Researcher: The surface to be covered is a mostly helical face, with a little adjoining strand, on a toxin from a Rhodospirillaceae bacterium. The binder is a nanobody, numbered sequentially along its chain rather than by an antibody scheme.

The target sequence is: MPKFSLSKQAKSDVLNIARYTLDQFGVKQARSYHNDMDECFMGLSENPKLGKCIDYIRKGYRQYNHKSHIIFYKIEEPGIFIIRVLHKSADVLLHL

The starting nanobody is: EVQLVESGGGLVQAGGSLRLSCVASGIDDDDYFMAWYRQPPGNERDWVATIYGSIAFYADSVKGRFTVSRDNAKNTLYLQMNSLEPEDTATYYCWDFFNRIWGQGTLVTVSS

A model of the two together, with the target as the first chain:
């Protein structure tokens, strides 16, 4: 069964996104975004090669665009390991 | 292995209170993203409340009556349910977002 897990930093990223979304857009939007993100993580775990290879930044890393954020992950059988979830405007080199 | 075990359910008269507990084992992380859901008889699971960090938020149907909290030292999530109504009758489940795991549920029956 495909699985995903999150690094400690990725968990913090998701919590910060949840806080921001709740503060800016309210409960319904925060729940919708959390559900969308969970579905996205599960979809990536089922088809791990959907994300673009970014070996030139970190060997073995992939990135996948999801709305305003970029999901950085590695393939780890039977699924993926999510390393960071960064806003698309963030400086990737400073945060990876 | 991560496990969630709910307890504290039971029979209570309308207007009464109950406090549910959800004990997490196999998790030793201060960062949590957890929720309570409930499944009324013959219906789908409905969202009740969510908590992460110091922030909690609630479905409109329970706002002002239910309070979610967490004791990190005990790895326990609580749901304090006040002013209970017959419509609150359901099996209550806790959910851990990061581990994508449900507990087995605890039944709450509110009599009129």
């Amino acid at each position: 069964m495909p699985k995903f897990s999150l690094s400690k930093q990725a968990k913090s990223d998701v919590l910060n996104i949840a806080r921001y979304t709740l503060d800016q857009f309210g409960v319904k939007q925060a729940r919708s975004y959390h559900n969308d993100m969970d579905e996205c993580f599960m979809g990536l775990s089922e088809n791990p090669k959907l994300g673009k290879c970014i070996d030139y930044i970190r060997k073995g890393y992939r990135q996948y665009n999801h709305k305003s954020h970029i999901i950085f992950y590695k393939i780890e059988e039977p699924g993926i390991f999510i390393i960071r979830v960064l806003h698309k405007s963030a400086d990737v080199l400073l945060h990876l | 292995e991560v496990q969630l075990v709910e307890s504290g359910g039971g029979l209570v008269q309308a207007g009464g209170s109950l406090r549910l507990s959800c004990v997490a084992s196999g998790i030793d992380d201060d960062d949590y993203f957890m929720a309570w859901y409930r499944q009324p008889p013959g219906n789908e699971r409905d969202w009740v409340a969510t908590i992460y960090g110091s922030i909690a938020f609630y479905a409109d149907s329970v706002k002002g009556r239910f309070t979610v909290s967490r004791d990190n030292a005990k790895n326990t999530l609580y749901l304090q349910m006040n002013s209970l109504e017959p419509e609150d009758t359901a099996t209550y489940y806790c959910w851990d977002f990061f581990n994508r795991i449900w507990g087995q549920g605890t039944l709450v029956t509110v009599s009129s």

Modeller: Every structure and outcome here is computed, and nothing is measured. The starting nanobody has no reliable predicted placement on the toxin.

Researcher: The first candidate carries D29->N and D31->Q in the binder's CDR1 loop. What do you expect that to do to binding?

Modeller: Probably weaken it. Both replacements trade a negative charge for a neutral amide, but neither version docks convincingly, so contacts cannot explain the drop. The starting design stays.

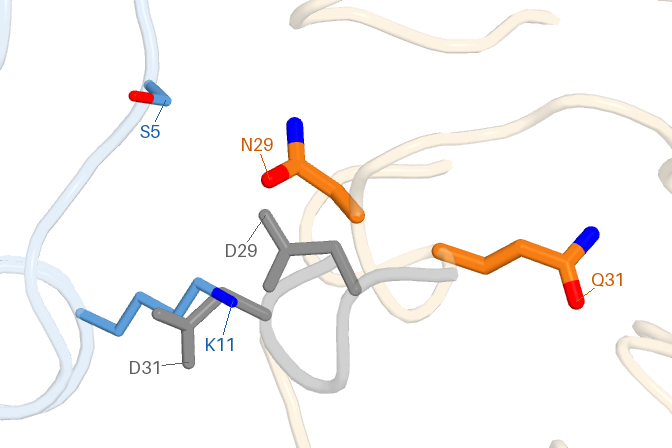
D29->N and D31->Q near target S5 and K11, with the old binder laid onto the new pose; old side chains are gray, new ones orange and target residues blue. Dashes in these pictures mark polar contacts in a single prediction; the text follows the consensus of the predictions, so the two can differ.

Researcher: In what direction, if any, do F33->Y in CDR1, F57->G in CDR2, and F97->L and R100->S in CDR3 move binding?

Modeller: Downward, by prediction. The candidate gives up two aromatic rings and a positive charge, and still finds no dependable pose, so the cause is unclear. We keep the starting design.

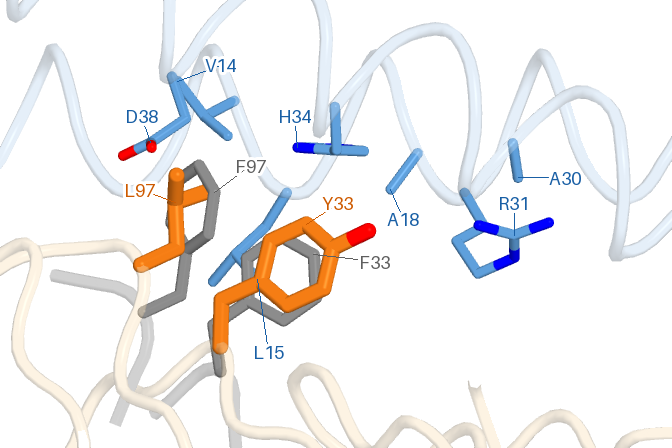
F33->Y and F97->L with target V14, L15, A18, H34 and D38.

Researcher: Does F33->W, together with S54->D in CDR2, leave binding intact?

Modeller: Yes, and the prediction improves. A defined pose appears, with the binder's W33 against target V14, L15, A18 and H34, and its D54 in a salt bridge with target R19. A broad ring suits that largely nonpolar patch and a carboxylate suits arginine, though I cannot divide the credit. This becomes the best design so far.

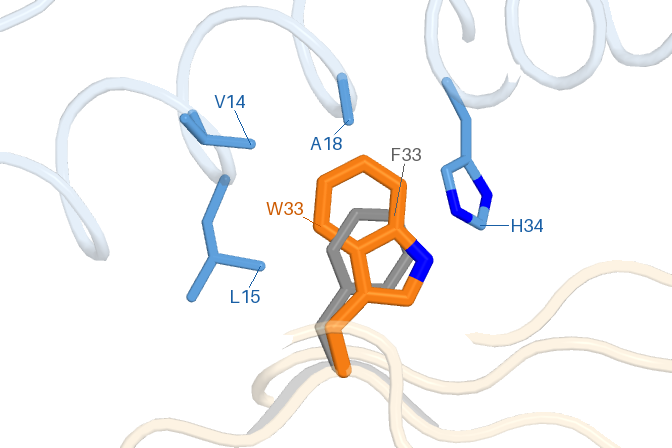
F33->W with target V14, L15, A18 and H34.

Researcher: Would you classify I55->A, in CDR2, as enhancing, neutral or detrimental?

Modeller: Enhancing, as modelled. The isoleucine rests against target R19, whereas alanine only grazes R19 and L22. Lighter contact does not obviously explain a gain, although a small residue may leave more room for the neighboring salt bridge. A55 is carried forward.

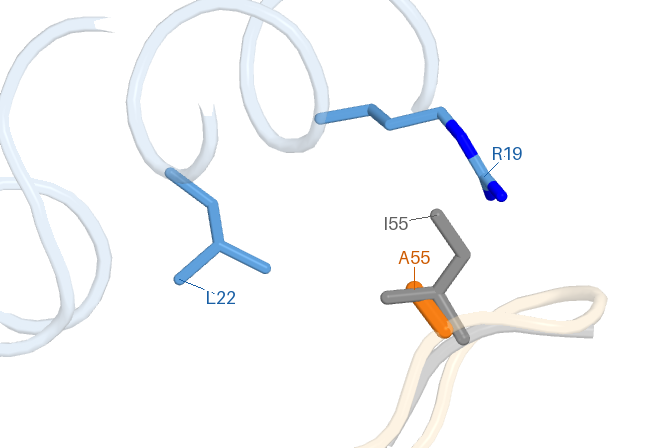
I55->A beside target R19 and L22.

Researcher: How do D31->I and W33->R, both in CDR1, change affinity?

Modeller: They probably lower it greatly. In the best design so far, the binder's D31 lies against target L15, and its W33 covers target V14, L15, A18, Y33 and H34. The candidate has no trustworthy pose, perhaps because that broad ring contact is gone. Neither replacement is kept.

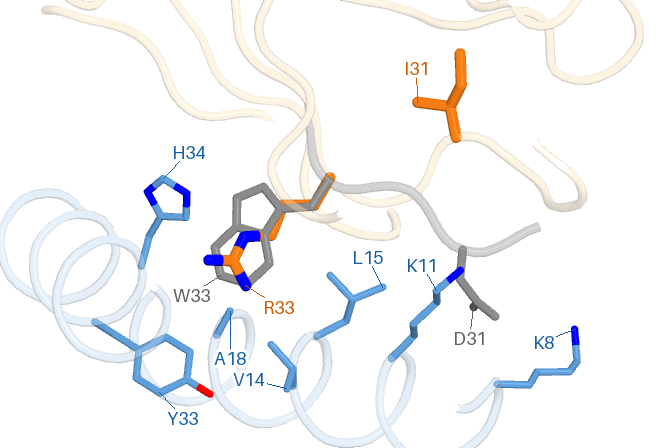
D31->I and W33->R near target K11, V14, L15 and H34, with the variant laid onto the earlier pose.

Researcher: Is W33->R with A56->T, in CDR2, a gain or a loss?

Modeller: A large predicted loss. The pose again becomes uncertain. The binder's A56 has no lasting contact to lose, so suspicion falls on the tryptophan's removal, although threonine may contribute. The pair is dropped.

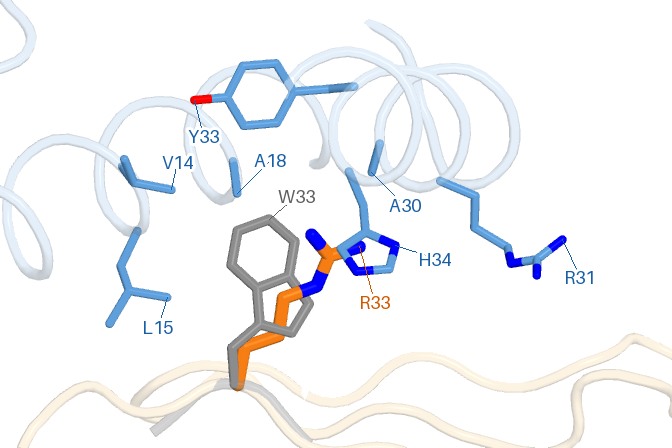
W33->R near target V14, L15, A18 and H34, with the variant laid onto the earlier pose.

Researcher: What do you expect from Y52->A and F57->M, both in CDR2?

Modeller: Probably stronger binding. The binder's Y52 lies along target L15, A18 and R19 and hydrogen-bonds to A18's backbone, while alanine just brushes L15 and A18. Methionine keeps the phenylalanine's contacts with target L22 and V27, and exchanges R31 for A30.

The binder's D54 gains a backbone hydrogen bond to target R19, and A55 now nestles against that arginine. Its W33 retains only target V14 and H34. Shedding two rings may let CDR2 sit closer, and this is now the best design so far.

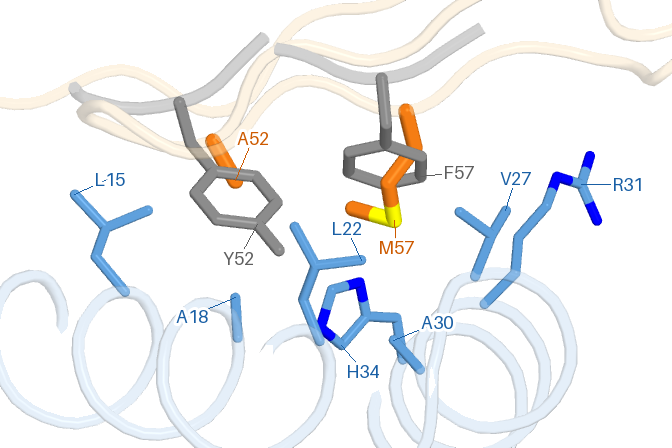
Y52->A and F57->M with target L15, A18, L22, V27 and A30.

Researcher: Which way does W33->R alone move binding?

Modeller: Sharply downward in the prediction. Tryptophan's contacts with target V14 and H34 give way to no settled pose. In this version of the binder, the single replacement is enough to do the damage, so W33 stays.

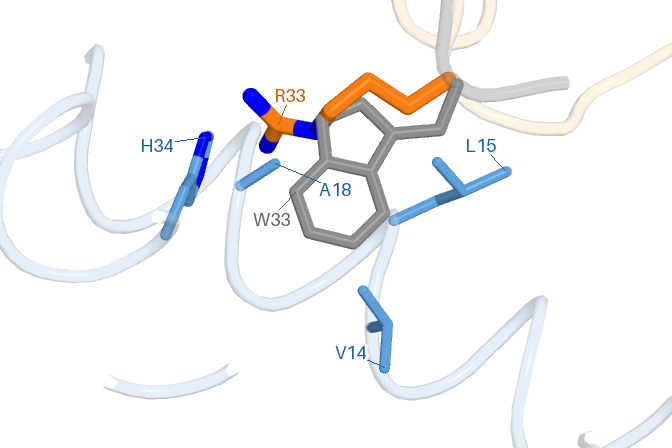
W33->R near target V14, L15, A18 and H34, with the variant laid onto the earlier pose.

Researcher: With A52 and M57 in place, does D31->I plus W33->R leave binding intact?

Modeller: No, predicted binding is badly impaired. The binder's D31 touches target L15 and its W33 touches target V14 and H34, but the candidate cannot be placed reliably. Isoleucine does not rescue the arginine here, and both are left behind.

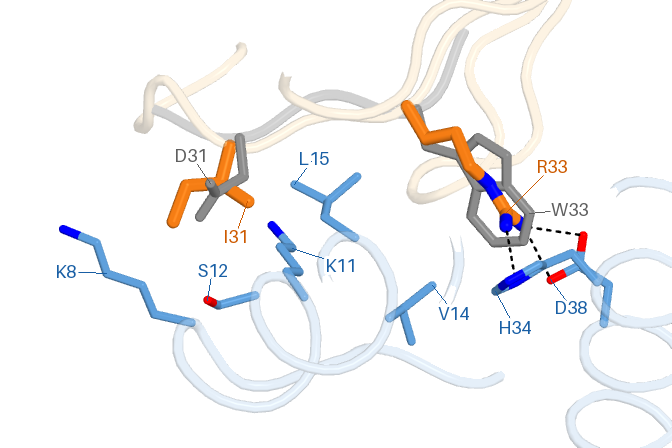
D31->I and W33->R with target K8, K11, L15, H34 and D38.

Researcher: How would you classify D28->T, D31->I, W33->R and M34->L together, all in CDR1?

Modeller: Enhancing, according to the prediction. The binder's I31 reaches target K8 and K11 as well as L15, plausibly using the lysines' hydrocarbon stems. Its R33 lies against target H34 and forms a salt bridge with D38, a partner the binder's R100 gives up. Its F98 gains contact with target V14.

Binder positions 28 and 34 make no steady target contact before or after, yet they are all that separates this candidate from the previous one. One or both may shape the loop so that I31 and R33 fit. All four replacements enter the best design so far.

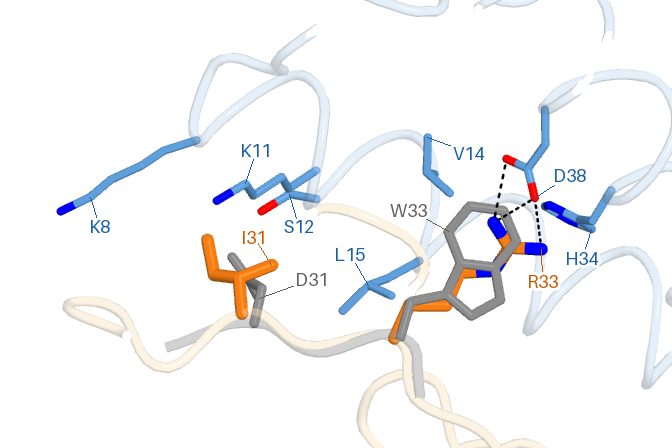
D31->I and W33->R with target K8, K11, L15, H34 and D38.

Researcher: How does affinity change with I31->L and Y32->R in CDR1, G53->D in CDR2 and F98->S in CDR3?

Modeller: It probably falls a long way, and no clear pose remains. Serine cannot fill the space the binder's F98 occupies against target L6, K11, V14 and L15. Binder positions 32 and 53, which skim target L15, also acquire charges, and leucine reshapes the contact at 31. Any of these could matter, and none is kept.

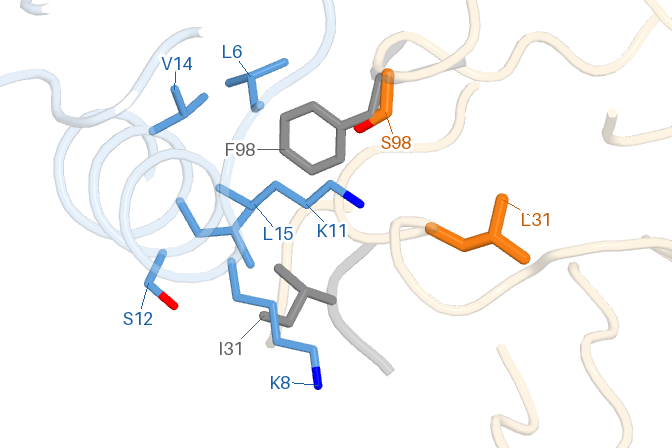
I31->L and F98->S near target L6, K11, V14 and L15, with the variant laid onto the earlier pose.

Researcher: Is R33->L with M57->F a gain or a loss?

Modeller: Seemingly a heavy loss in predicted binding. Leucine touches target L15 and H34 but cannot pair with D38, which returns to the binder's R100. Phenylalanine meets target L22 and V27 just as methionine does. The missing R33 salt bridge is the likelier cause, though it is not isolated. R33 and M57 stay.

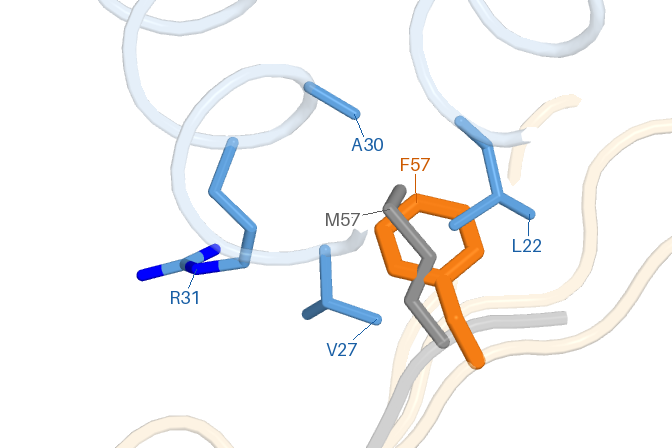
M57->F with target L22, V27, A30 and R31.

Researcher: What do you expect A56->S to do, if anything?

Modeller: Probably next to nothing. Either side chain only brushes target L22, so an added hydroxyl seems to have little to gain or disturb. The best design so far keeps alanine.

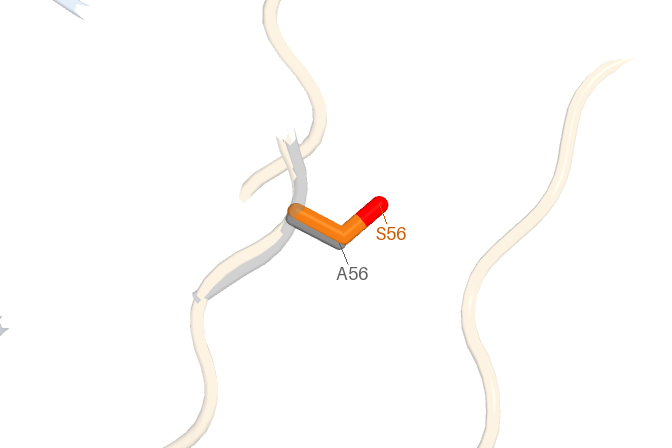
A56->S, with no target residue close enough to be drawn.

Researcher: In what direction do R33->F and D54->S move binding?

Modeller: Steeply downward, as computed. Phenylalanine contacts target V14, L15 and H34 but gives up the salt bridge to D38, while serine loses the one to target R19. Elsewhere, the binder's M57 gains target A30, F97 gains H34, and R100 pairs with D38. Those additions apparently cannot make up for the two lost charge pairs, so the candidate is set aside.

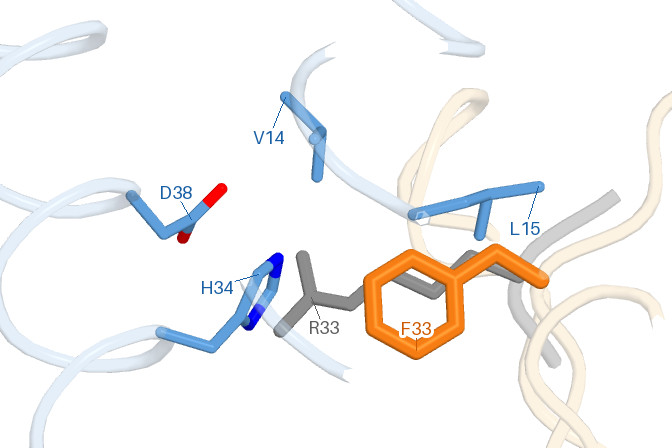
R33->F with target V14, L15, H34 and D38.

Researcher: Do I31->Q and R100->I leave binding intact?

Modeller: No, the prediction suffers severely, and the pose is no longer credible. Glutamine puts a polar group where the binder's I31 meets target K8, K11 and L15. Isoleucine lacks the charge and length of R100, which lies against target F4 and M42. Either could be responsible, and neither is adopted.

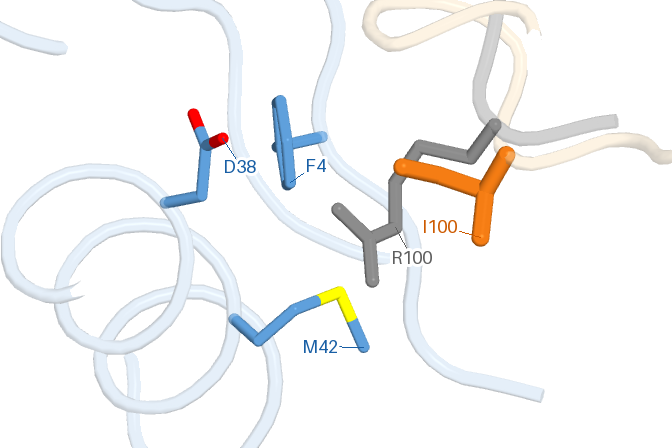
R100->I near target F4, D38 and M42, with the variant laid onto the earlier pose.

Researcher: How would you classify D29->N, Y32->P, A55->R and F98->Y?

Modeller: Strongly detrimental in the model, with no assured pose. The binder's D29 loses the charge that pairs with target K11, and proline may distort CDR1. Arginine at 55 brings bulk and like charge toward target R19, while tyrosine adds a hydroxyl near target L6, V14 and L15. These possible causes cannot be separated, and the best design so far stands.

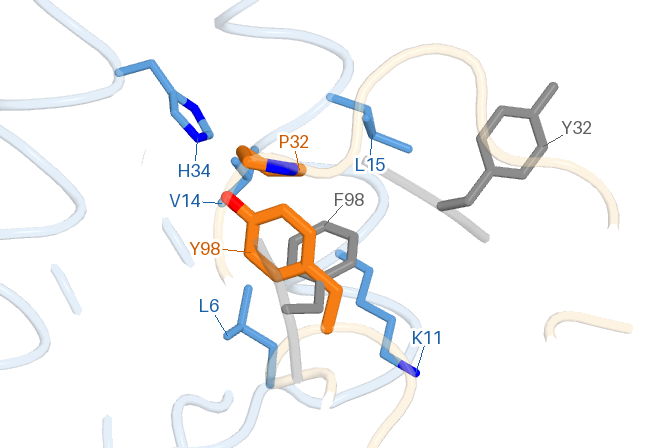
Y32->P and F98->Y with target L6, K11, V14, L15 and H34.

Researcher: How do I31->G, A52->D, F98->V and R100->L change affinity?

Modeller: They probably lower it drastically, leaving no firm placement. Binder positions 31, 98 and 100 all shrink, which would strip packing from target F4, L6, K11, L15 and M42. Aspartate at 52 also puts a charge beside nonpolar target L15 and A18. The set is rejected, with no single culprit identified.

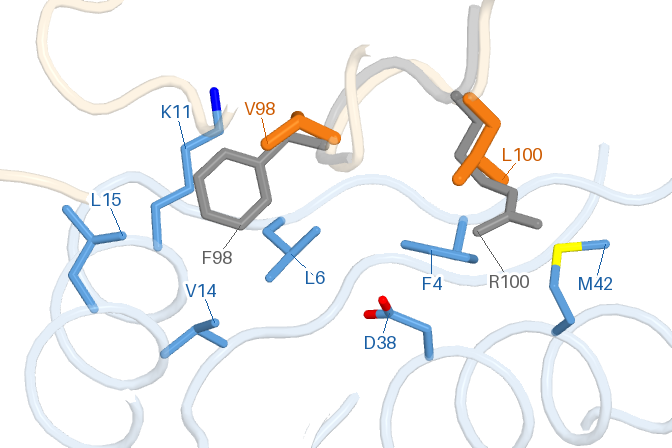
F98->V and R100->L near target F4, L6, V14, L15 and M42, with the variant laid onto the earlier pose.

Researcher: Which design comes out best overall?

Modeller: The one reached by the CDR1 set containing T28 and L34. Relative to the start, it carries D28->T, D31->I, F33->R, M34->L, Y52->A, S54->D, I55->A and F57->M. Its predicted binding is far better, and its modelled interface is confident.

Its sequence is: EVQLVESGGGLVQAGGSLRLSCVASGITDDIYRLAWYRQPPGNERDWVATIAGDAAMYADSVKGRFTVSRDNAKNTLYLQMNSLEPEDTATYYCWDFFNRIWGQGTLVTVSS

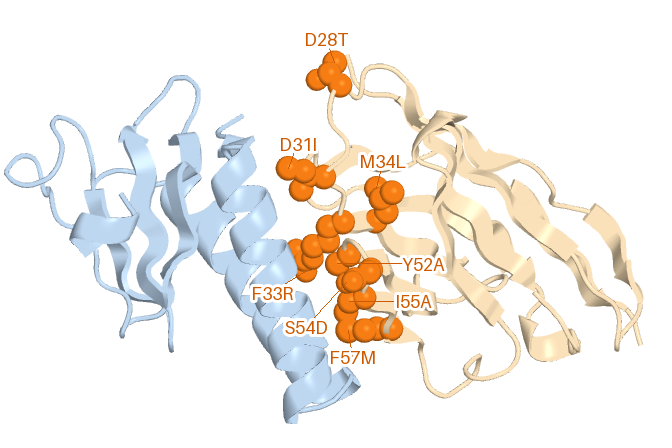
The final complex, with the target pale blue, the binder pale orange and side chains that differ from the start as orange spheres.

Researcher: What does this target want from a binder?

Modeller: The predictions favor nonpolar packing flanked by complementary charges. The binder's I31 and F98 share target K11 and L15, with the ring also covering L6 and V14. Its M57 and framework W47 meet at target V27, and its long R100 lies against target F4 and M42. For charges, they favor acidic D29 and D54 opposite target K11 and R19, and basic R33 opposite target D38. That arginine is favored only alongside T28 and L34; without that pair, tryptophan fares far better.

In CDR2 they favor small side chains at 55 and, together with M57, at 52, while 56 accepts alanine or serine. They disfavor combinations that remove the salt bridges, shrink or add polarity to I31 and F98, or shorten R100. Most of that evidence comes from grouped replacements, so it supports the overall arrangement more firmly than any one residue.